The target was a bacterial EthD domain-containing protein.

Target sequence: MSIKTILGYDIVPGVSEEEYEAWLFDVHAPDLLANPHLDKIVFNKVLRPVTQASGGTADVPEGLTFYRIAEMYYADEEAYQRYLAWFDENPLPKDRGPGGRTAFRFYLVTESTTVTR

Starting nanobody sequence: QVQLQESGGGLVQAGGSLRLSCTTSGFPIDDYAMSWFRQAPGEEREFVGAIDGAGPTRDYADSVEGRFTISRDNAKNTFYLQMNSLKTEDTAVYYCARAKDLITPSPREEEYDVWGQGTQVTVSS

The predicted pose of the binder on its target:
Amino acid sequence: MSIKTILGYDIVPGVSEEEYEAWLFDVHAPDLLANPHLDKIVFNKVLRPVTQASGGTADVPEGLTFYRIAEMYYADEEAYQRYLAWFDENPLPKDRGPGGRTAFRFYLVTESTTVTR
Amino acid sequence: QVQLQESGGGLVQAGGSLRLSCTTSGFPIDDYAMSWFRQAPGEEREFVGAIDGAGPTRDYADSVEGRFTISRDNAKNTFYLQMNSLKTEDTAVYYCARAKDLITPSPREEEYDVWGQGTQVTVSS
Repeated sequence: MSIKTILGYDIVPGVSEEEYEAWLFDVHAPDLLANPHLDKIVFNKVLRPVTQASGGTADVPEGLTFYRIAEMYYADEEAYQRYLAWFDENPLPKDRGPGGRTAFRFYLVTESTTVTR
Repeated sequence: QVQLQESGGGLVQAGGSLRLSCTTSGFPIDDYAMSWFRQAPGEEREFVGAIDGAGPTRDYADSVEGRFTISRDNAKNTFYLQMNSLKTEDTAVYYCARAKDLITPSPREEEYDVWGQGTQVTVSS
């Protein structure tokens, strides 16, 4: 079944949203998508958390606020492993990457099951 | 329990190649930045190179750039250092290390909280 990595992050203090978004969409996303084993990336801007079963939102704990959540799509586990190996052979220089820009809050490797209408 | 175990060290002639392995347990290897350090007798421990937590970037010390390559295999919980074109000055005990949190790699050893016991690499002329 398909694999999706799900990553939550904030912008490192001192980097503006404008600078971050320019780097993210003009440099980093294209660099990642050069890897043939990555099917797509979705960047989700968090609108609000839902902290109650009824769908309401109470005061949000610090740990539930993120600048964005990204989803990276892979065909299966083999594709994900080939994605990792491809960057071993084609690594990005540190100055094009997230260092000094992105403060990661979590990384999850997930197996996806899709239910549609 | 979190553990790191290096292997693959040994004696090799200058110009040769060697691959070190760092087998991990007790944590997902792609959640953390991971690094290689080395220490020659009588010297301070020095940064060799590092890999992002599940990220595409690598960082290498100037002295090894172009000769050493870091990689990982998540299925085996193993982190590798491929050393090519070895020189006598590469002789050292090599250590793998895990960063304290989910941040980009650092050349500063104080940013790492779990260390292996080391593996000896000896490069003869």

Every structure and binding effect described here was predicted by computation, not measured.

The first design carried D31->M in the binder's CDR1, where the aspartate had no steady contact with the target. The mutation was predicted to be beneficial, and this design became the reference. M31 lay against target Y107, while binder D30 gained contact with target Y80, and binder T57 with target P93 and K94. A flexible nonpolar chain probably suited the tyrosine ring better than a carboxylate did.

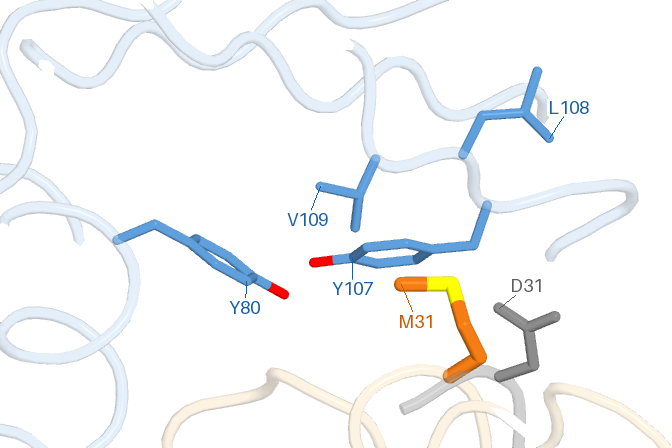
D31->M near target Y80 and Y107, with the old side chain gray, the new one orange and target residues blue. Each close-up shows one of several predicted models, with close polar atoms joined by dashes; the discussion ignores those that don't recur across predictions.

P56->F replaced a CDR2 proline that nestled against target L32, F87 and L92 and shared a backbone hydrogen bond with L92. The modelled interface deteriorated sharply. The binder could no longer be placed with confidence, so crowding by the large ring was only a possible explanation.

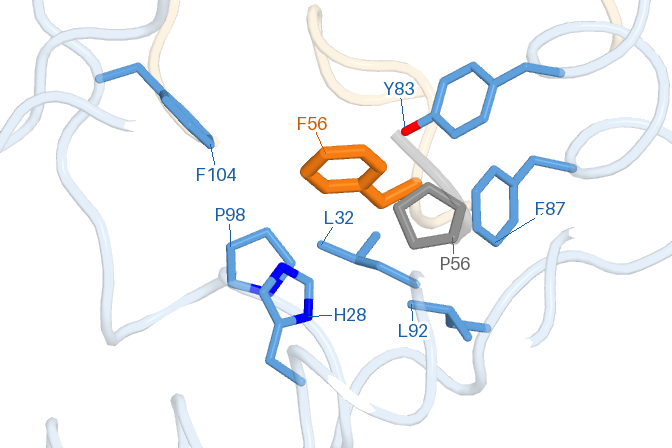
P56->F among target L32, F87 and L92.

P56->A put a small side chain at the same site, among target L32, F87 and L92. This design was far inferior by the score and yielded no reliable binding arrangement. Alanine may have given up both the nonpolar surface of the proline ring and its restraint on the backbone.

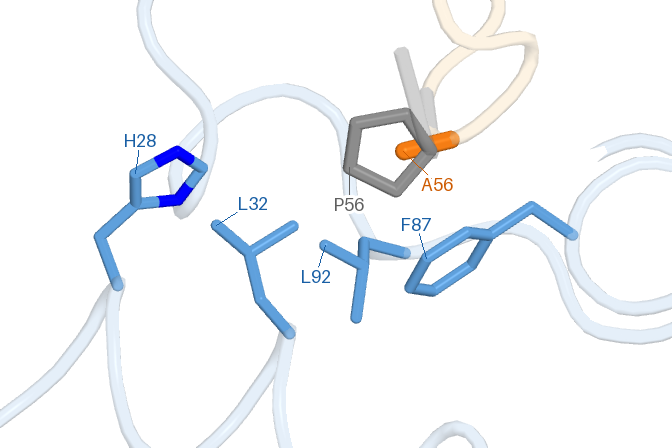
P56->A with target H28, L32, F87 and L92.

D52->Q altered a CDR2 aspartate that only grazed target P98. The mutation was predicted to be neutral and was not kept. Glutamine made fuller contact with P98, but binder D30 and N74 lost touch with target Y80 and L84, respectively, perhaps cancelling the gain.

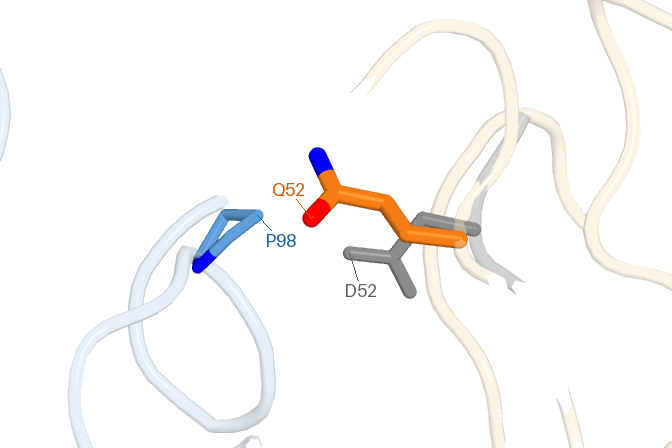
D52->Q beside target P98.

R58->V removed a CDR2 arginine that formed a salt bridge with target D88, rested on target P91 and hydrogen-bonded to the backbone of target F87. Its own backbone also paired with that of target L92. The change was predicted to be severely damaging, and no trustworthy model of the complex emerged. Short, uncharged valine presumably could not replace arginine's reach or its attraction to D88.

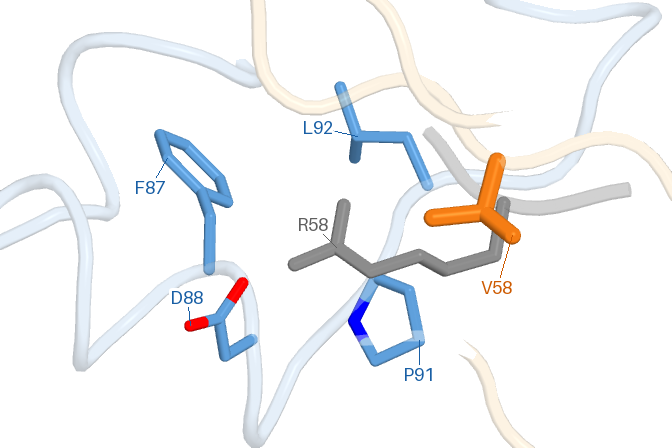
R58->V near target F87, D88, P91 and L92.

M31->L exchanged the binder methionine lying against target Y107 for another nonpolar residue. It was predicted to be tolerated, with no advantage, so the reference kept methionine. Leucine still met Y107, although the contacts of binder P56 with target L92 and binder N74 with target L84 lapsed. Nonpolar character seemed to matter more here than exact shape.

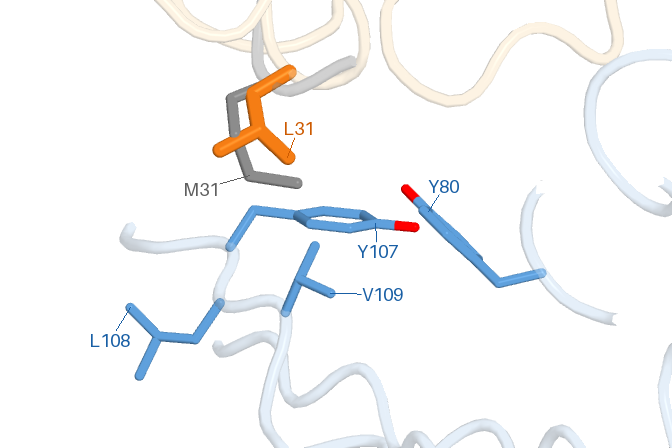
M31->L near target Y80, Y107 and V109.

A54->F enlarged a CDR2 alanine that touched target Y107. By the score, the design was inferior to the reference, even though phenylalanine reached target L7 and F104 as well as Y107. The contacts did not explain the result, but fitting so large a ring may have introduced strain.

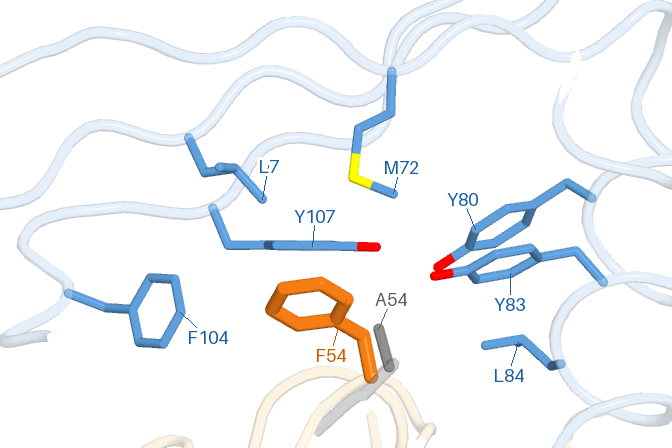
A54->F among target L7, F104 and Y107.

D59->G removed the CDR2 side chain that lay along target K94 and formed a salt bridge with it. This was predicted to be strongly deleterious, and the binder's placement became uncertain. Loss of the charge pair was a likely cause, possibly compounded by the flexibility of glycine.

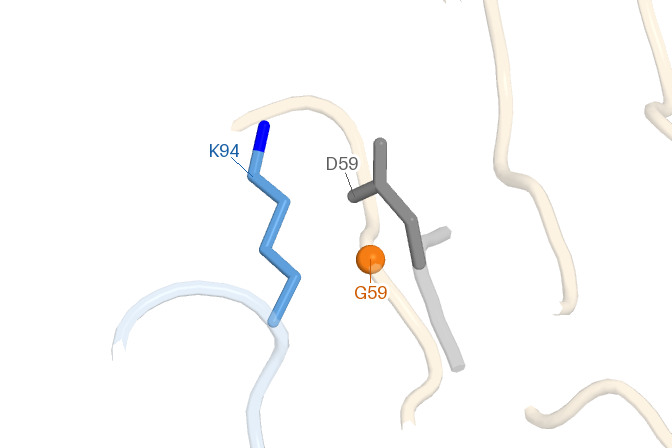
D59->G beside target K94.

G53->V added a side chain to a CDR2 position with no persistent target contact. The modelled interface deteriorated. Valine reached target Y107, but binder P56 lost its packing with target L92, and binder T57 with target P93 and K94. A branched residue may have distorted a loop conformation that glycine adopted easily.

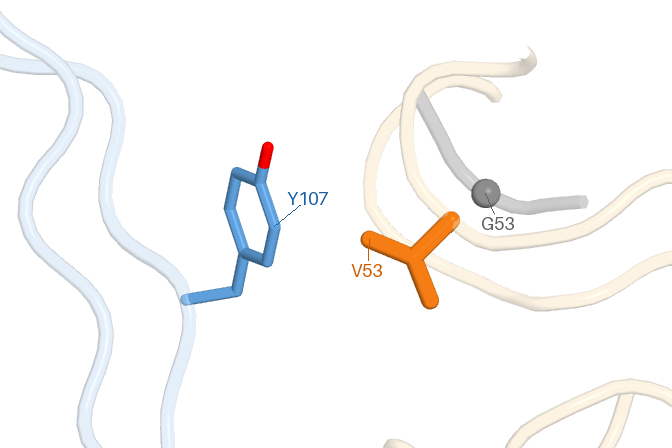
G53->V beside target Y107.

P56->I returned to the binder proline seated against target L32, F87 and L92. The mutation was predicted to be deleterious. Isoleucine preserved those contacts and the backbone hydrogen bond to L92, yet binder R58 lost its bond to target F87, and binder D30 and S71 parted from target Y80 and D88, respectively. Proline's ring probably helped shape the loop in a way that nonpolar bulk alone could not.

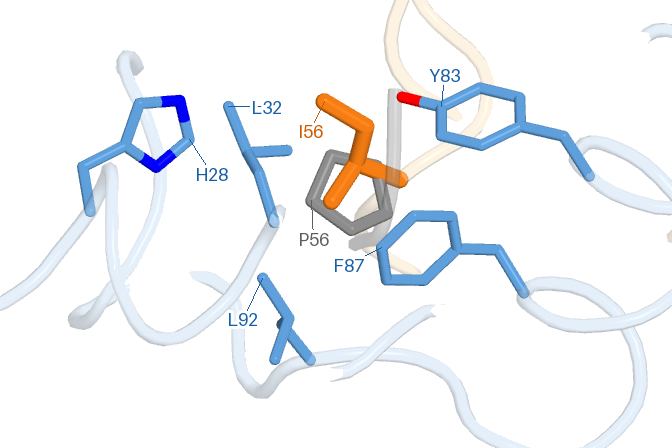
P56->I among target L32, Y83, F87 and L92.

T104->S trimmed a CDR3 threonine that brushed target G99. The design was level with the reference by the score and was not carried forward. Serine hydrogen-bonded to the backbone of G99, but such a bond may gain little when it merely replaces bonds to water.

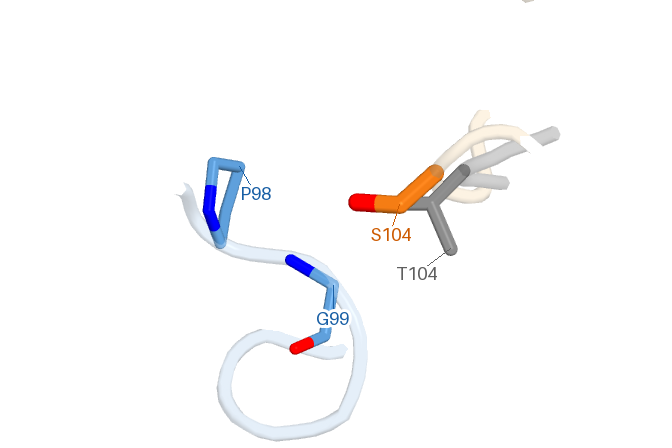
T104->S near target P98 and G99.

R58->L put a nonpolar chain in place of the binder arginine that engaged target F87, D88, P91 and L92. It was predicted to be damaging. Leucine retained the P91 contact and the backbone pairing with L92, but neither the salt bridge nor the bond to F87. Among other shifts, binder R72 formed its own salt bridge with target D88, apparently without making up the loss.

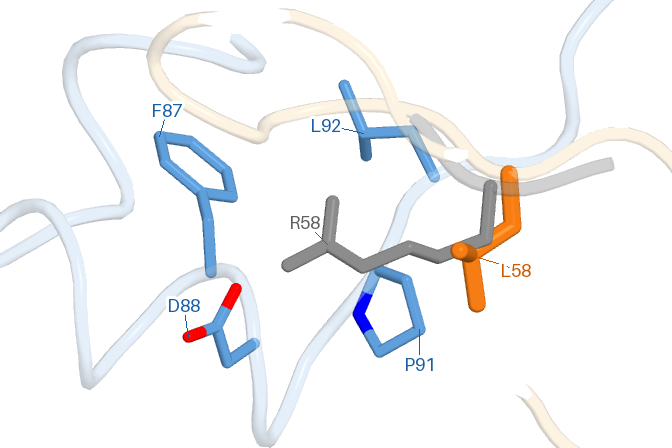
R58->L with target F87, D88, P91 and L92.

R58->Y substituted an aromatic residue for that same arginine, the salt-bridge partner of target D88. This design was inferior by the score. Tyrosine touched target D88 and P91 and hydrogen-bonded to D88, while the bonds to the target backbone at F87 and L92 disappeared. A neutral hydrogen bond seemed an incomplete substitute for arginine's charge and backbone bonds.

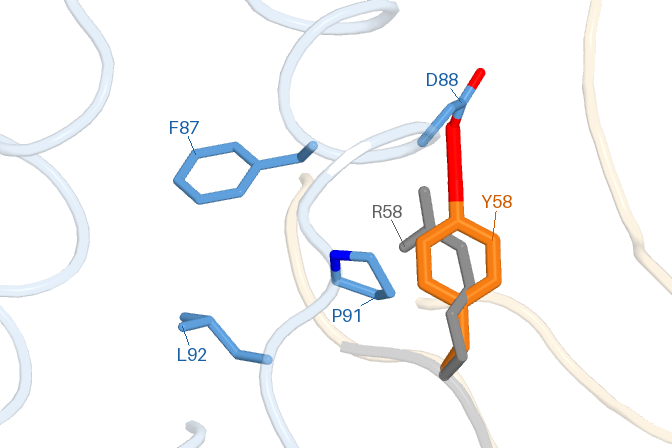
R58->Y near target D88 and P91.

P105->L changed a CDR3 proline that made no lasting contact with the target. The modelled interface improved, making D31->M+P105->L the reference. L105 lay against target K94 and hydrogen-bonded to it through the binder backbone. Nearby, binder L102 gained contact with target F104, and binder I103 with target P98. Releasing proline's constraint may have let the loop settle closer, with leucine covering the nonpolar stem of the lysine.

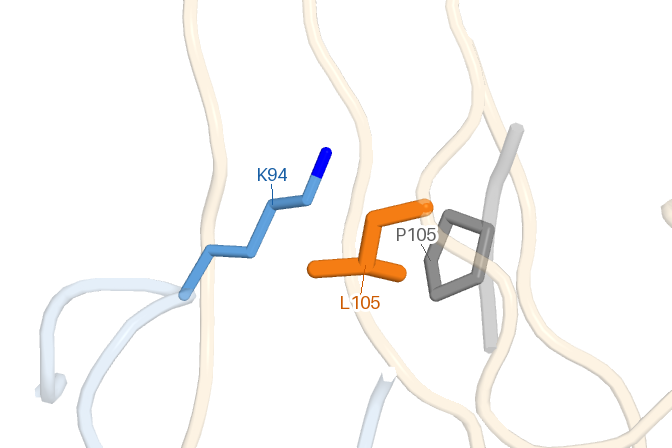
P105->L beside target K94.

T57->E introduced a charge at a CDR2 threonine that rested on target L92, P93 and K94. The mutation was predicted to be highly deleterious. Glutamate left those partners, touching target G97 and P98 and hydrogen-bonding to the backbone of target G97 and G99, while contacts elsewhere rearranged. The new bonds probably could not repay the lost packing and the cost of drawing a carboxylate out of water.

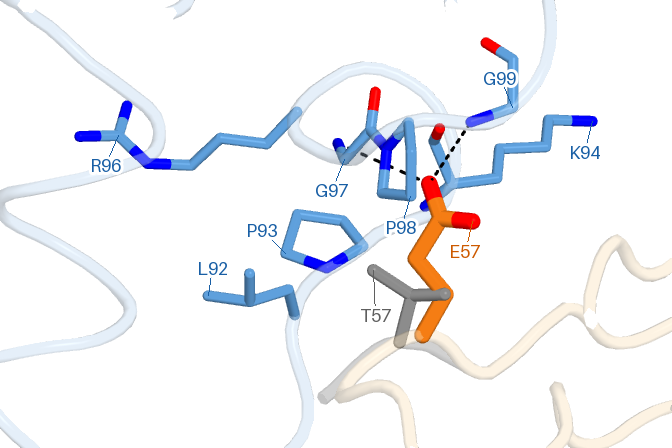
T57->E near target L92, P93, K94, G97, P98 and G99.

T57->S took only a methyl group from the same threonine beside target L92, P93 and K94. The modelled interface deteriorated greatly. Serine merely skimmed target L92, G97 and P98, and binder D30 and N74 also lost contacts. Since the hydroxyl remained, the result suggested that threonine's methyl group and branched shape provided the fit.

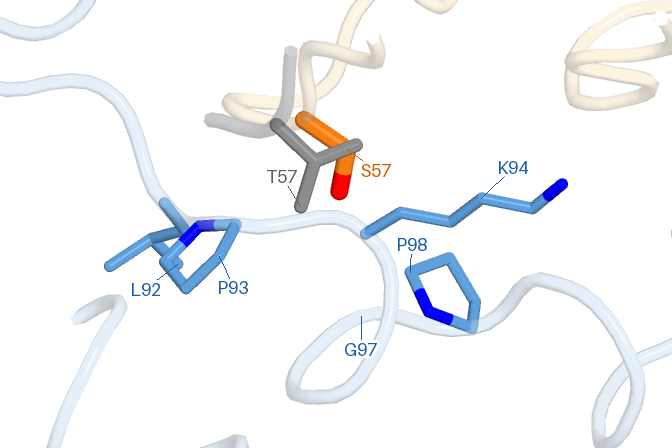
T57->S near target L92, P93, K94, G97 and P98.

A54->P placed proline where the binder alanine met target Y107. It was predicted to be advantageous and joined the reference. P54 kept the Y107 contact, although binder M31 lost its own contact with that tyrosine and binder D30 separated from target Y80. The contacts did not account for the gain; proline may have stiffened CDR2 in a suitable conformation while adding little bulk.

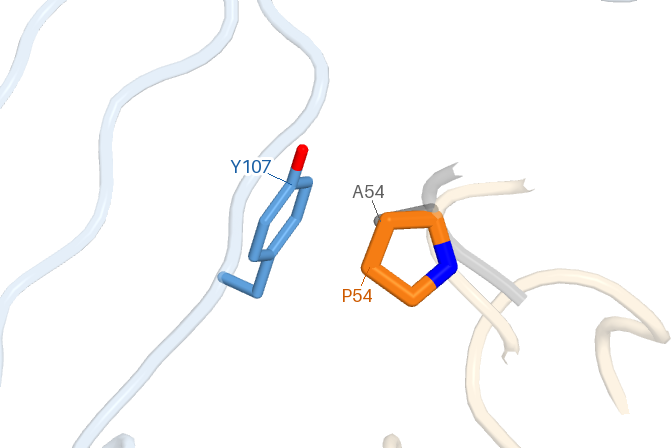
A54->P beside target Y107.

R58->I replaced the binder arginine, which in this reference formed a salt bridge with target D88, touched target P91 and paired its backbone with target L92 and K94. By the score, the design was far inferior. Isoleucine kept only the P91 contact, binder L102 lost target F104, and a new salt bridge from binder R72 to target D88 did not rescue it. Valine and isoleucine cost more than leucine and tyrosine, suggesting that branching next to the backbone added to the penalty for losing the charge.

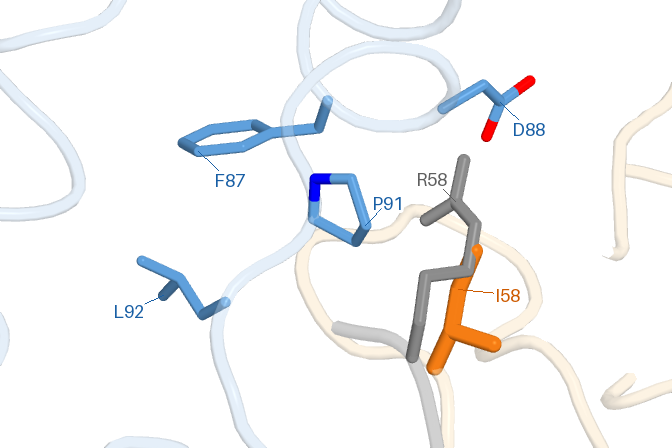
R58->I with target F87, D88, P91 and L92.

The best design overall was D31->M+A54->P+P105->L. It was far superior to the start by the score, and its interface was predicted with confidence.

Final sequence: QVQLQESGGGLVQAGGSLRLSCTTSGFPIDMYAMSWFRQAPGEEREFVGAIDGPGPTRDYADSVEGRFTISRDNAKNTFYLQMNSLKTEDTAVYYCARAKDLITLSPREEEYDVWGQGTQVTVSS

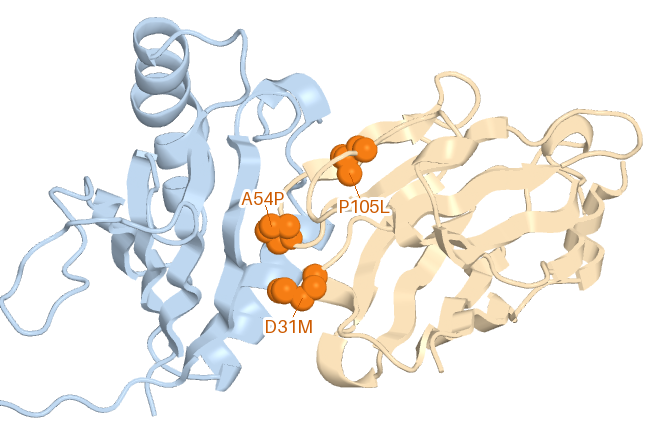
The final complex, with the target pale blue, the binder pale orange and side chains that differ from the start as orange spheres.

The predictions favored an interface carried by binder CDR2. Position 56 called for proline against target L32, F87 and L92, and position 57 for threonine beside target L92. Arginine at 58 and aspartate at 59 complemented the charges of target D88 and K94, while the backbones of binder P56 and R58 hydrogen-bonded to the target loop. Nearby, the models preferred glycine at binder position 53 and a compact, rigid proline at 54.

In CDR3, they favored nonpolar support, with binder L102 and I103 covering the patch of target P98, F104 and Y107, and leucine at 105 against target K94. Methionine or leucine suited binder position 31, although its contact with target Y107 did not persist in the final model. The predictions argued against added bulk at binder position 53, a large ring at 54, and every replacement tried at 56 through 59, even one as conservative as threonine to serine.